Design review of a nanobody against ribosomal silencing factor RsfS

The target was RsfS from Chlorobiaceae, a member of a protein family that binds the large ribosomal subunit and keeps it from joining the small one.

Target sequence: MPAKKKETAAAPKKAPAEKAAPKKAAPVKVAAKRAPAKKAAVREVDVAELLARRAAELTLEKKCEEVRILDVRALTTMTDFFVIVTADSDRKARAAADHVLEALREDGERPLNIEGMETMRWILLDYVDVVVHIFMPEDRRFYDLESLWSDAAVTTVS

Starting nanobody (VHH, 119 residues): EVQLLESGGGLVQPGGSLRLSCAASGRIEEMLKLAWFRQAPGKERELVSEISKGGSTTYADSVKGRFTISRDNSKNTLYLQMNSLKPEDTAVYYCNAKEPGLAPPTDYWGQGTLVTVSS

Here is the predicted structure of the unmutated complex.
């Protein structure tokens, strides 16, 4: 009886390959190649920052309140900016979300993911480098993302 | 999937000191917030101290000047140095970590370590 251990065990996905599943959600922020340090300076124009500003302005056009942009580039690789706004009714939340989606589509931007449209209490529009959060007032206070991300630089857009 | 384990609790006299540790199975430097909470018998759990990823700290008014939160990323451990302990500090102390995420964060909690301050 040849003690022929299954050499295949050597290739067993079970040992290394499978267990080393890419947990870093690789696709998500491989885009981190964008060194946020576009050197702050200078030039000026970070495409994600422009997108965040544009989304924020679109929500203001639909009368969202407390419109804030959080710069999280130094804090995470998952995204570059959050845009956090308040819509105090289902109708306003829907209108703001639809307006952002429609205007950005015309600009050639499509979201990777959309959540919360069925309840209108917390809508999330995921544009990869910018994530837009549209909250009802109570939900914004409860989740308090701004406190959670307290290290982020905050810009209020008005 | 992060596991947190507190240690360092025990019985101490008023005025004494203890250092709590919280060992983590995941990388604490990637957490958005790390915190200590406590729960005294018959009371609700309350925040004691918090440290952000960037190093900013906050403290409950009742512990300011006596407690110090810190972390050692290389040892993957969160600490709470508790000085000038009082009987009212008696509680089970819990370690907490919040992962960054696009949606509400996932909280991880330890099982707690008991601190008893009594003469």
């Amino acid at each position: 009886m040849p003690a022929k251990k299954k050499e295949t065990a050597a290739a067993p996905k079970k040992a290394p390959a499978e267990k080393a599943a890419p947990k870093k959600a690789a696709p998500v922020k491989v885009a981190a190649k964008r060194a946020p340090a576009k050197k702050a300076a200078v030039r000026e124009v970070d495409v994600a920052e422009l997108l965040a500003r544009r989304a924020a302005e679109l929500t203001l056009e639909k009368k969202c309140e407390e419109v804030r942009i959080l710069d999280v580039r130094a804090l995470t690789t998952m995204t570059d900016f959050f845009v956090i706004v308040t819509a105090d009714s289902d109708r306003k939340a829907r209108a703001a979300a639809d307006h952002v989606l429609e205007a950005l589509r015309e600009d050639g931007e499509r979201p990777l993911n959309i959540e919360g449209m069925e309840t209108m209490r917390w809508i999330l529009l995921d544009y990869v480098d910018v994530v837009v959060h549209i909250f009802m007032p109570e939900d914004r206070r409860f989740y308090d993302l701004e406190s959670l991300w307290s290290d982020a630089a905050v810009t209020t857009v008005s | 999937e992060v596991q947190l384990l507190e240690s360092g609790g025990g019985l101490v006299q008023p005025g004494g000191s203890l250092r709590l540790s919280c060992a983590a199975s995941g990388r604490i430097e990637e957490m958005l917030k790390l915190a200590w909470f406590r729960q005294a018998p018959g009371k609700e759990r309350e925040l004691v101290s918090e440290i952000s990823k960037g190093g900013s700290t906050t403290y409950a008014d009742s512990v300011k000047g006596r407690f110090t939160i810190s972390r050692d990323n290389s040892k993957n451990t969160l600490y709470l140095q508790m000085n000038s302990l009082k009987p009212e500090d008696t509680a089970v102390y819990y370690c907490n970590a919040k992962e960054p995420g696009l949606a509400p964060p996932t909280d991880y909690w330890g099982q707690g370590t008991l601190v008893t301050v009594s003469s």

The site on the target combined helix residues L145, S147 and L148, strand residues F82, W122, L124, D126, V131 and H133, and loop residues including L75, M78, T79, W149, S150 and D151. Numbering is sequential along each chain and follows no antibody scheme. All structures and binding outcomes here were predicted by computer, and none was measured. A script made each variant from the current lead, initially the starting nanobody, and every swap position refers to the binder.

Swapping L to M at position 32 and K to R at position 33, both in CDR1, left a far weaker predicted binder. Binder L32 had rested against target L148 and W149, while binder K33 touched target L148 and hydrogen-bonded to S150 and the S147 backbone. The variant could not be placed reliably on the target, and neither swap could be blamed alone.

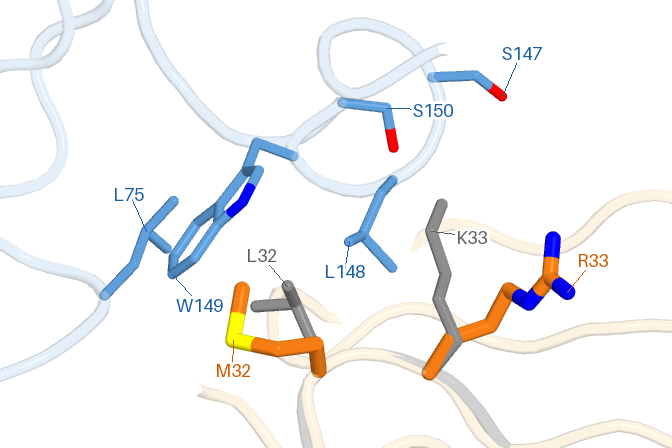
L to M at position 32 and K to R at position 33 are shown near target S147, L148, W149 and S150, with old side chains gray, new ones orange and target residues blue. Only one of the repeated predictions is pictured each time, with dashes for its possible hydrogen bonds; the text counts only contacts that most of the models share.

With L to D at position 32, the binder was predicted to hold the target far less firmly. No dependable binding arrangement emerged. A charged carboxylate was probably a poor replacement for leucine against the nonpolar side chains of target L148 and W149.

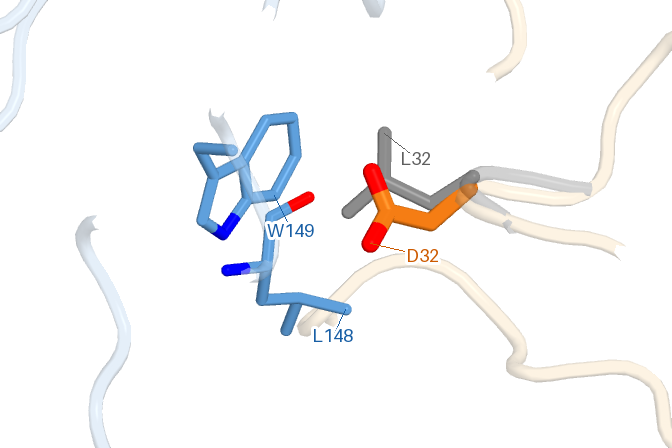
L to D at position 32 is shown beside target L148 and W149.

Relative to the current lead, L to I at position 32 made a better predicted binder, and it became the lead. Isoleucine met the same target residues, L148 and W149, with the binder repositioned. Its branch nearer the backbone may have fitted this patch better, though the contacts alone did not explain the gain.

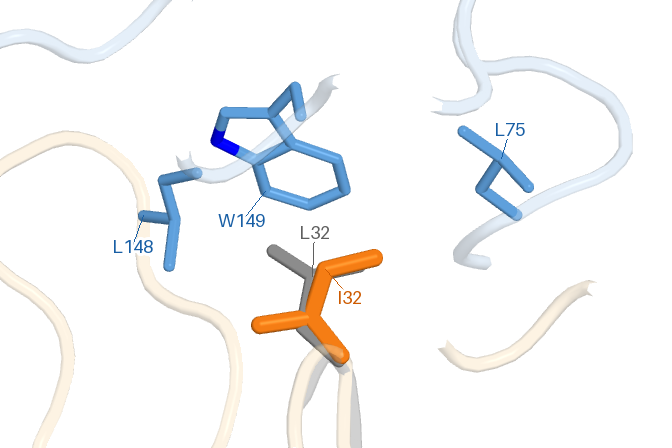
L to I at position 32 is shown with target L75, L148 and W149.

With I to L at position 32 and A to P at position 103, the binder ranked far below the current lead in predicted binding. Binder A103, in CDR3, had leaned on target W122, and the variant had no trustworthy placement. Since leucine merely restored the starting residue, suspicion fell on proline, which restricts the backbone and may have distorted the loop.

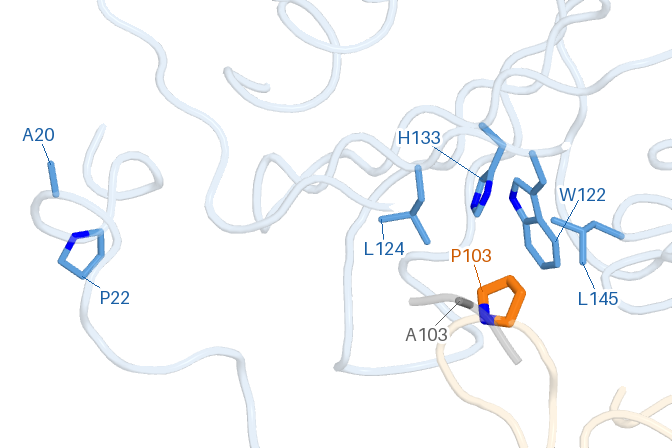
A to P at position 103 is shown near target W122, L124, H133 and L145.

With P to Y at position 100 and D to Q at position 107 introduced in CDR3, predicted affinity fell sharply. Binder P100 had lain against target W149, and binder D107 had sat near the like charge of target E18. Any relief of that repulsion was not enough, and the modelled complex was too uncertain to show what either new residue did.

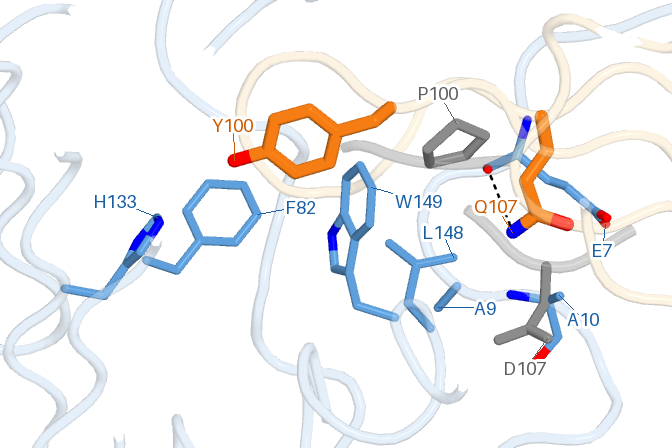
P to Y at position 100 and D to Q at position 107 are shown with target F82, H133, L148 and W149.

Swapping I to G at position 32 and L to F at position 102 left a much weaker predicted binder, with no reliable placement. Binder L102, in CDR3, had nestled among target M78, T79 and V131, its backbone hydrogen-bonded to target H133. Glycine removed the side chain facing target L148 and W149, while phenylalanine added bulk at another hydrophobic patch. Either could have been responsible.

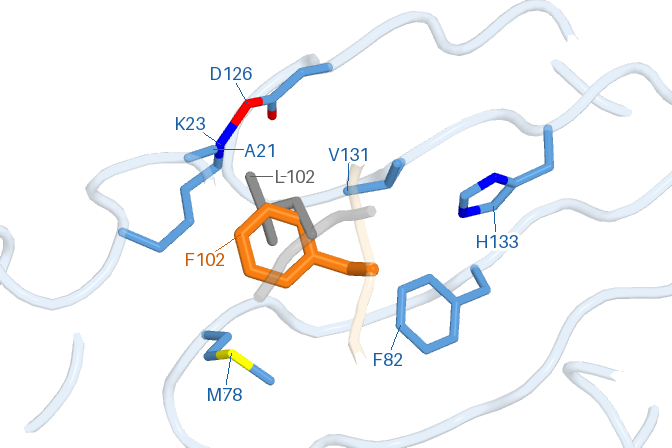
L to F at position 102 is shown among target M78, F82, V131 and H133.

With G to L at position 54 and G to T at position 101, the modelled binder held the target more firmly, and both swaps were kept. In CDR2, binder L54 retained glycine's backbone hydrogen bond to target D151 and added packing against target L75 and D151 as the binder shifted. Binder T101, like the glycine before it, only grazed the target. The new packing was the likelier benefit, but the swaps were not tested separately.

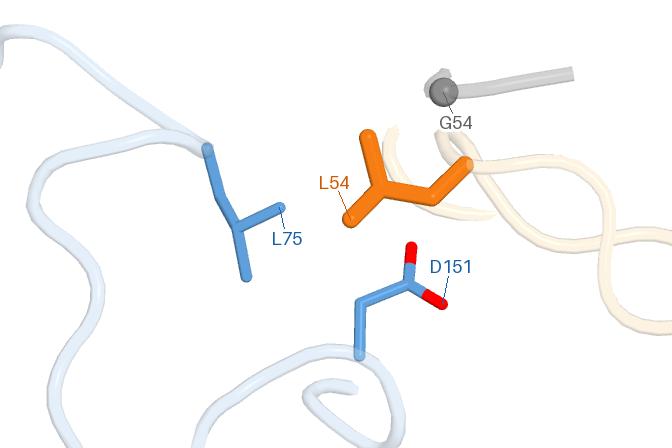
G to L at position 54 is shown beside target L75 and D151.

Relative to the current lead, P to L at position 100 and T to N at position 101 made a far poorer predicted binder. Binder P100 had contacted target M78 and W149, whereas leucine kept only W149, and position 101 stayed marginal. The binder moved, and its A103 lost target W122. Proline's rigidity may have helped hold CDR3 in shape.

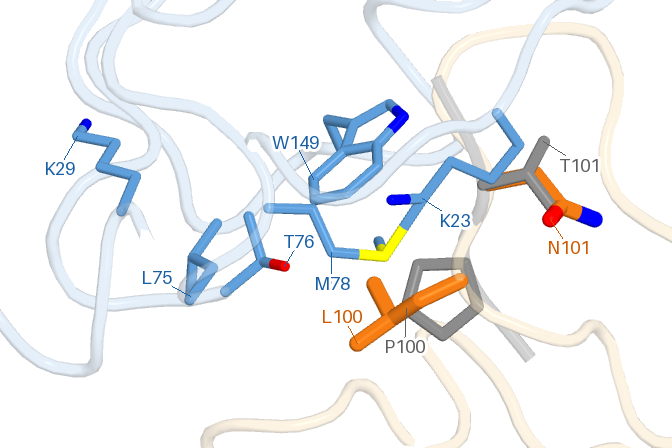
P to L at position 100 and T to N at position 101 are shown near target L75, M78 and W149.

With E to D at position 99, predicted binding ranked far below that of the current lead. Neither residue made a lasting target contact, yet binder P100 lost target M78, and binder L102 lost target M78 and T79. New contacts from binder L102 to target K29 and binder A103 to the target V28 backbone did not compensate. The shorter side chain seemed to act indirectly, perhaps by changing how CDR3 sat.

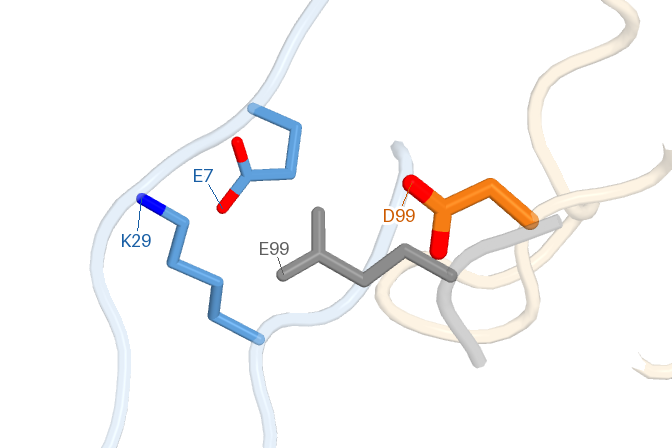
E to D at position 99 is shown with target E7 and K29.

With K to Q at position 33 and E to W at position 99 introduced, computed affinity dropped steeply. Glutamine preserved lysine's contacts with target S147 and L148 but lost the hydrogen bond to S150. Tryptophan, like glutamate, found no stable partner on the target. The missing bond, a disturbed CDR3 or both could have accounted for the drop.

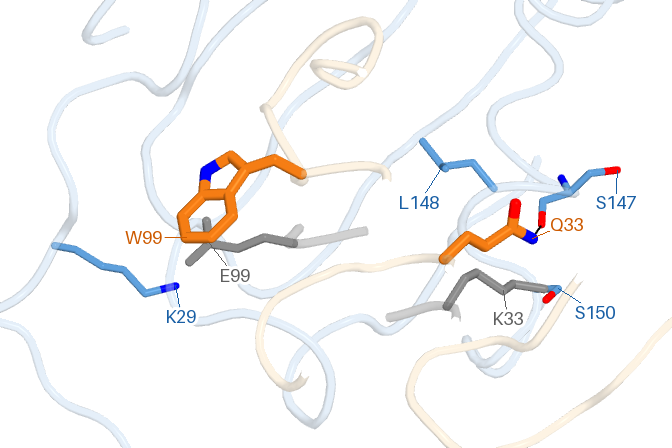
K to Q at position 33 and E to W at position 99 are shown with target K29, S147, L148 and S150.

Swapping I to M at position 32 and P to L at position 104 left a predicted binder about as good as the current lead, which stayed in place. Methionine kept target L148 and W149 but lost L75, which isoleucine had reached by then. Binder L104 lay against target W122 and Y143, as proline had. Binder K33 and K53 lost their hydrogen bonds to the target backbone, so the contacts did not readily explain the even result.

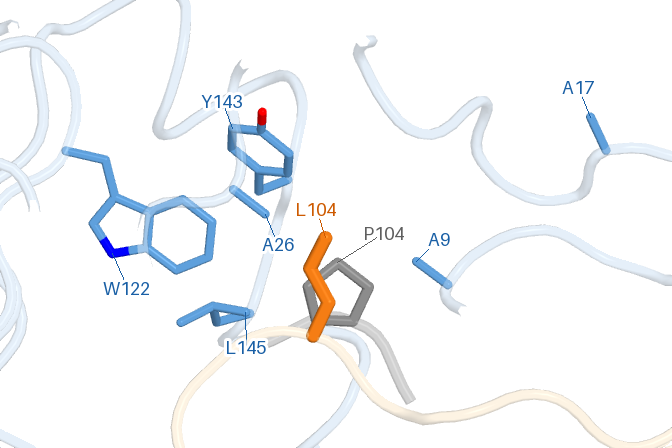
P to L at position 104 is shown near target W122, Y143 and L145.

With K to T at position 33 and D to E at position 107, the binder was expected to hold the target less firmly. Threonine only brushed target L148 and made neither of lysine's hydrogen bonds, probably because it was too short. Binder E107 gained just a glancing contact with target K19, where aspartate had no steady partner.

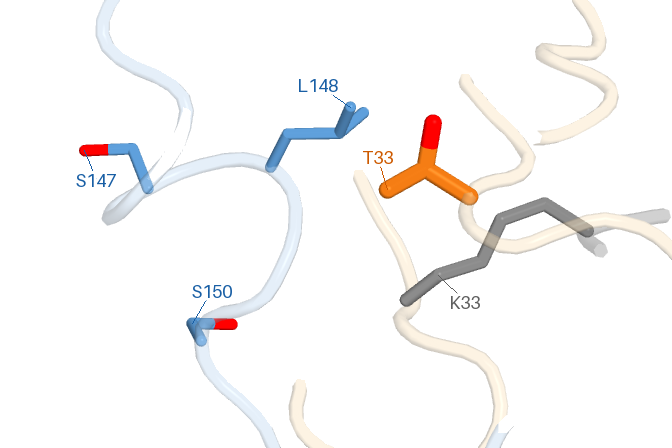
K to T at position 33 is shown beside target S147, L148 and S150.

Relative to the current lead, K to N at position 53 and L to F at position 102 made a much poorer predicted binder. In CDR2, asparagine kept the hydrogen bond to the target L75 backbone but lost the packing on L75 and the bond to target D151. Phenylalanine kept target M78, F82 and V131 but lost T79 and the H133 bond, suggesting that the ring fitted less well. Elsewhere, binder S56 and T101 gained hydrogen bonds, while binder L54 lost its bond to target D151 and binder A103 left target W122.

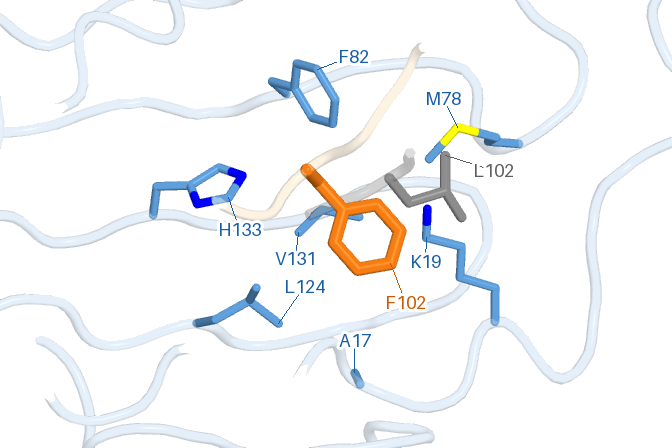
L to F at position 102 is shown with target M78, F82, L124, V131 and H133.

With S to N at position 56 and A to G at position 103, the binder ranked above the current lead in predicted binding and replaced it. Serine had scarcely reached target D151, whereas the longer asparagine hydrogen-bonded to it. Glycine gave up alanine's packing on target W122, only skimming W122, H133 and L145. The added bond, a freer CDR3 backbone or both may have helped.

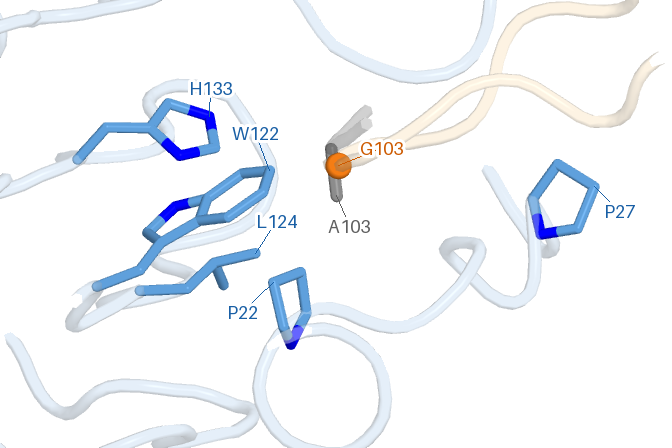
A to G at position 103 is shown near target W122, L124 and H133.

With I to L at position 32 and T to I at position 101 introduced, predicted affinity fell greatly. Leucine kept target L148 and W149 but lost L75, and position 101 remained peripheral. The binder shifted, and its L102 lost the backbone bond to target H133. This agreed with the earlier preference for isoleucine at position 32, although the second swap may have contributed.

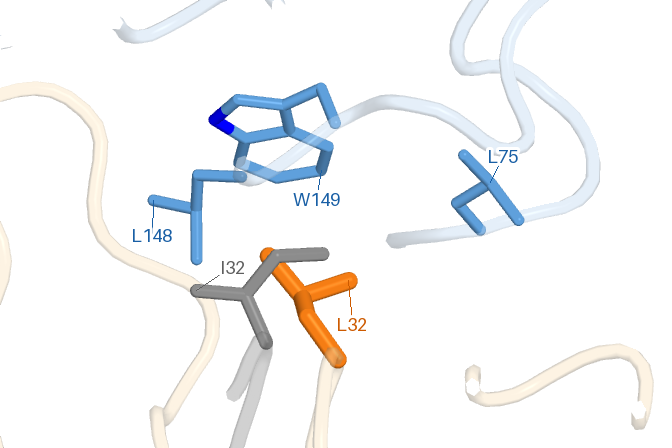
I to L at position 32 is shown beside target L75, L148 and W149.

The best design carried L to I at position 32, G to L at position 54, S to N at position 56, G to T at position 101 and A to G at position 103. It was predicted to bind far better than the start, with a confidently modelled interface.

Final sequence: EVQLLESGGGLVQPGGSLRLSCAASGRIEEMIKLAWFRQAPGKERELVSEISKLGNTTYADSVKGRFTISRDNSKNTLYLQMNSLKPEDTAVYYCNAKEPTLGPPTDYWGQGTLVTVSS

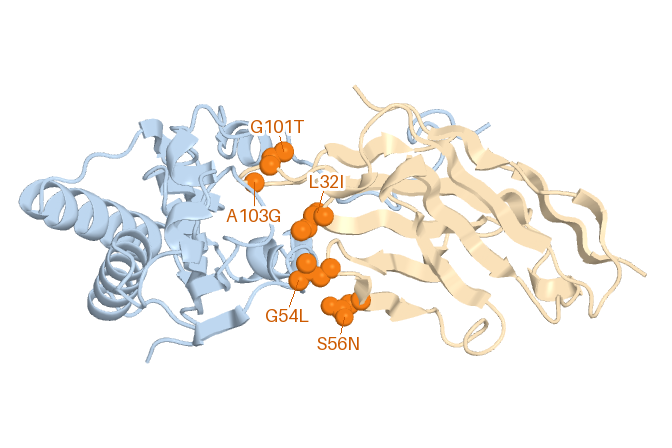
The whole final complex is shown with the target pale blue, the binder pale orange and the side chains that differ from the start as orange spheres.

Overall, the predictions favored hydrophobic contacts bordered by hydrogen bonds. In CDR1, they favored isoleucine at position 32 against target L75, L148 and W149, with methionine tolerated in one pairing, and lysine at position 33 to reach target S147 and S150. In CDR2, they favored hydrogen bonds to target D151 from binder S52, N56 and the backbones of K53 and L54, with the last two also covering target L75. In CDR3, they favored binder P100 against target M78 and W149, and binder L102 among target M78, T79 and V131 with its backbone bonded to target H133. Binder K98 and P105, never varied, covered target L148, while proline or leucine at position 104 met target W122.

The clearest swaps to avoid were aspartate at position 32 and aspartate at position 99, a position that mattered without steadily touching the target. The predictions also disfavored replacing binder K33, K53 or P100, and placing glycine at position 32, phenylalanine at 102 or proline at 103, though those warnings came from paired swaps and were less certain.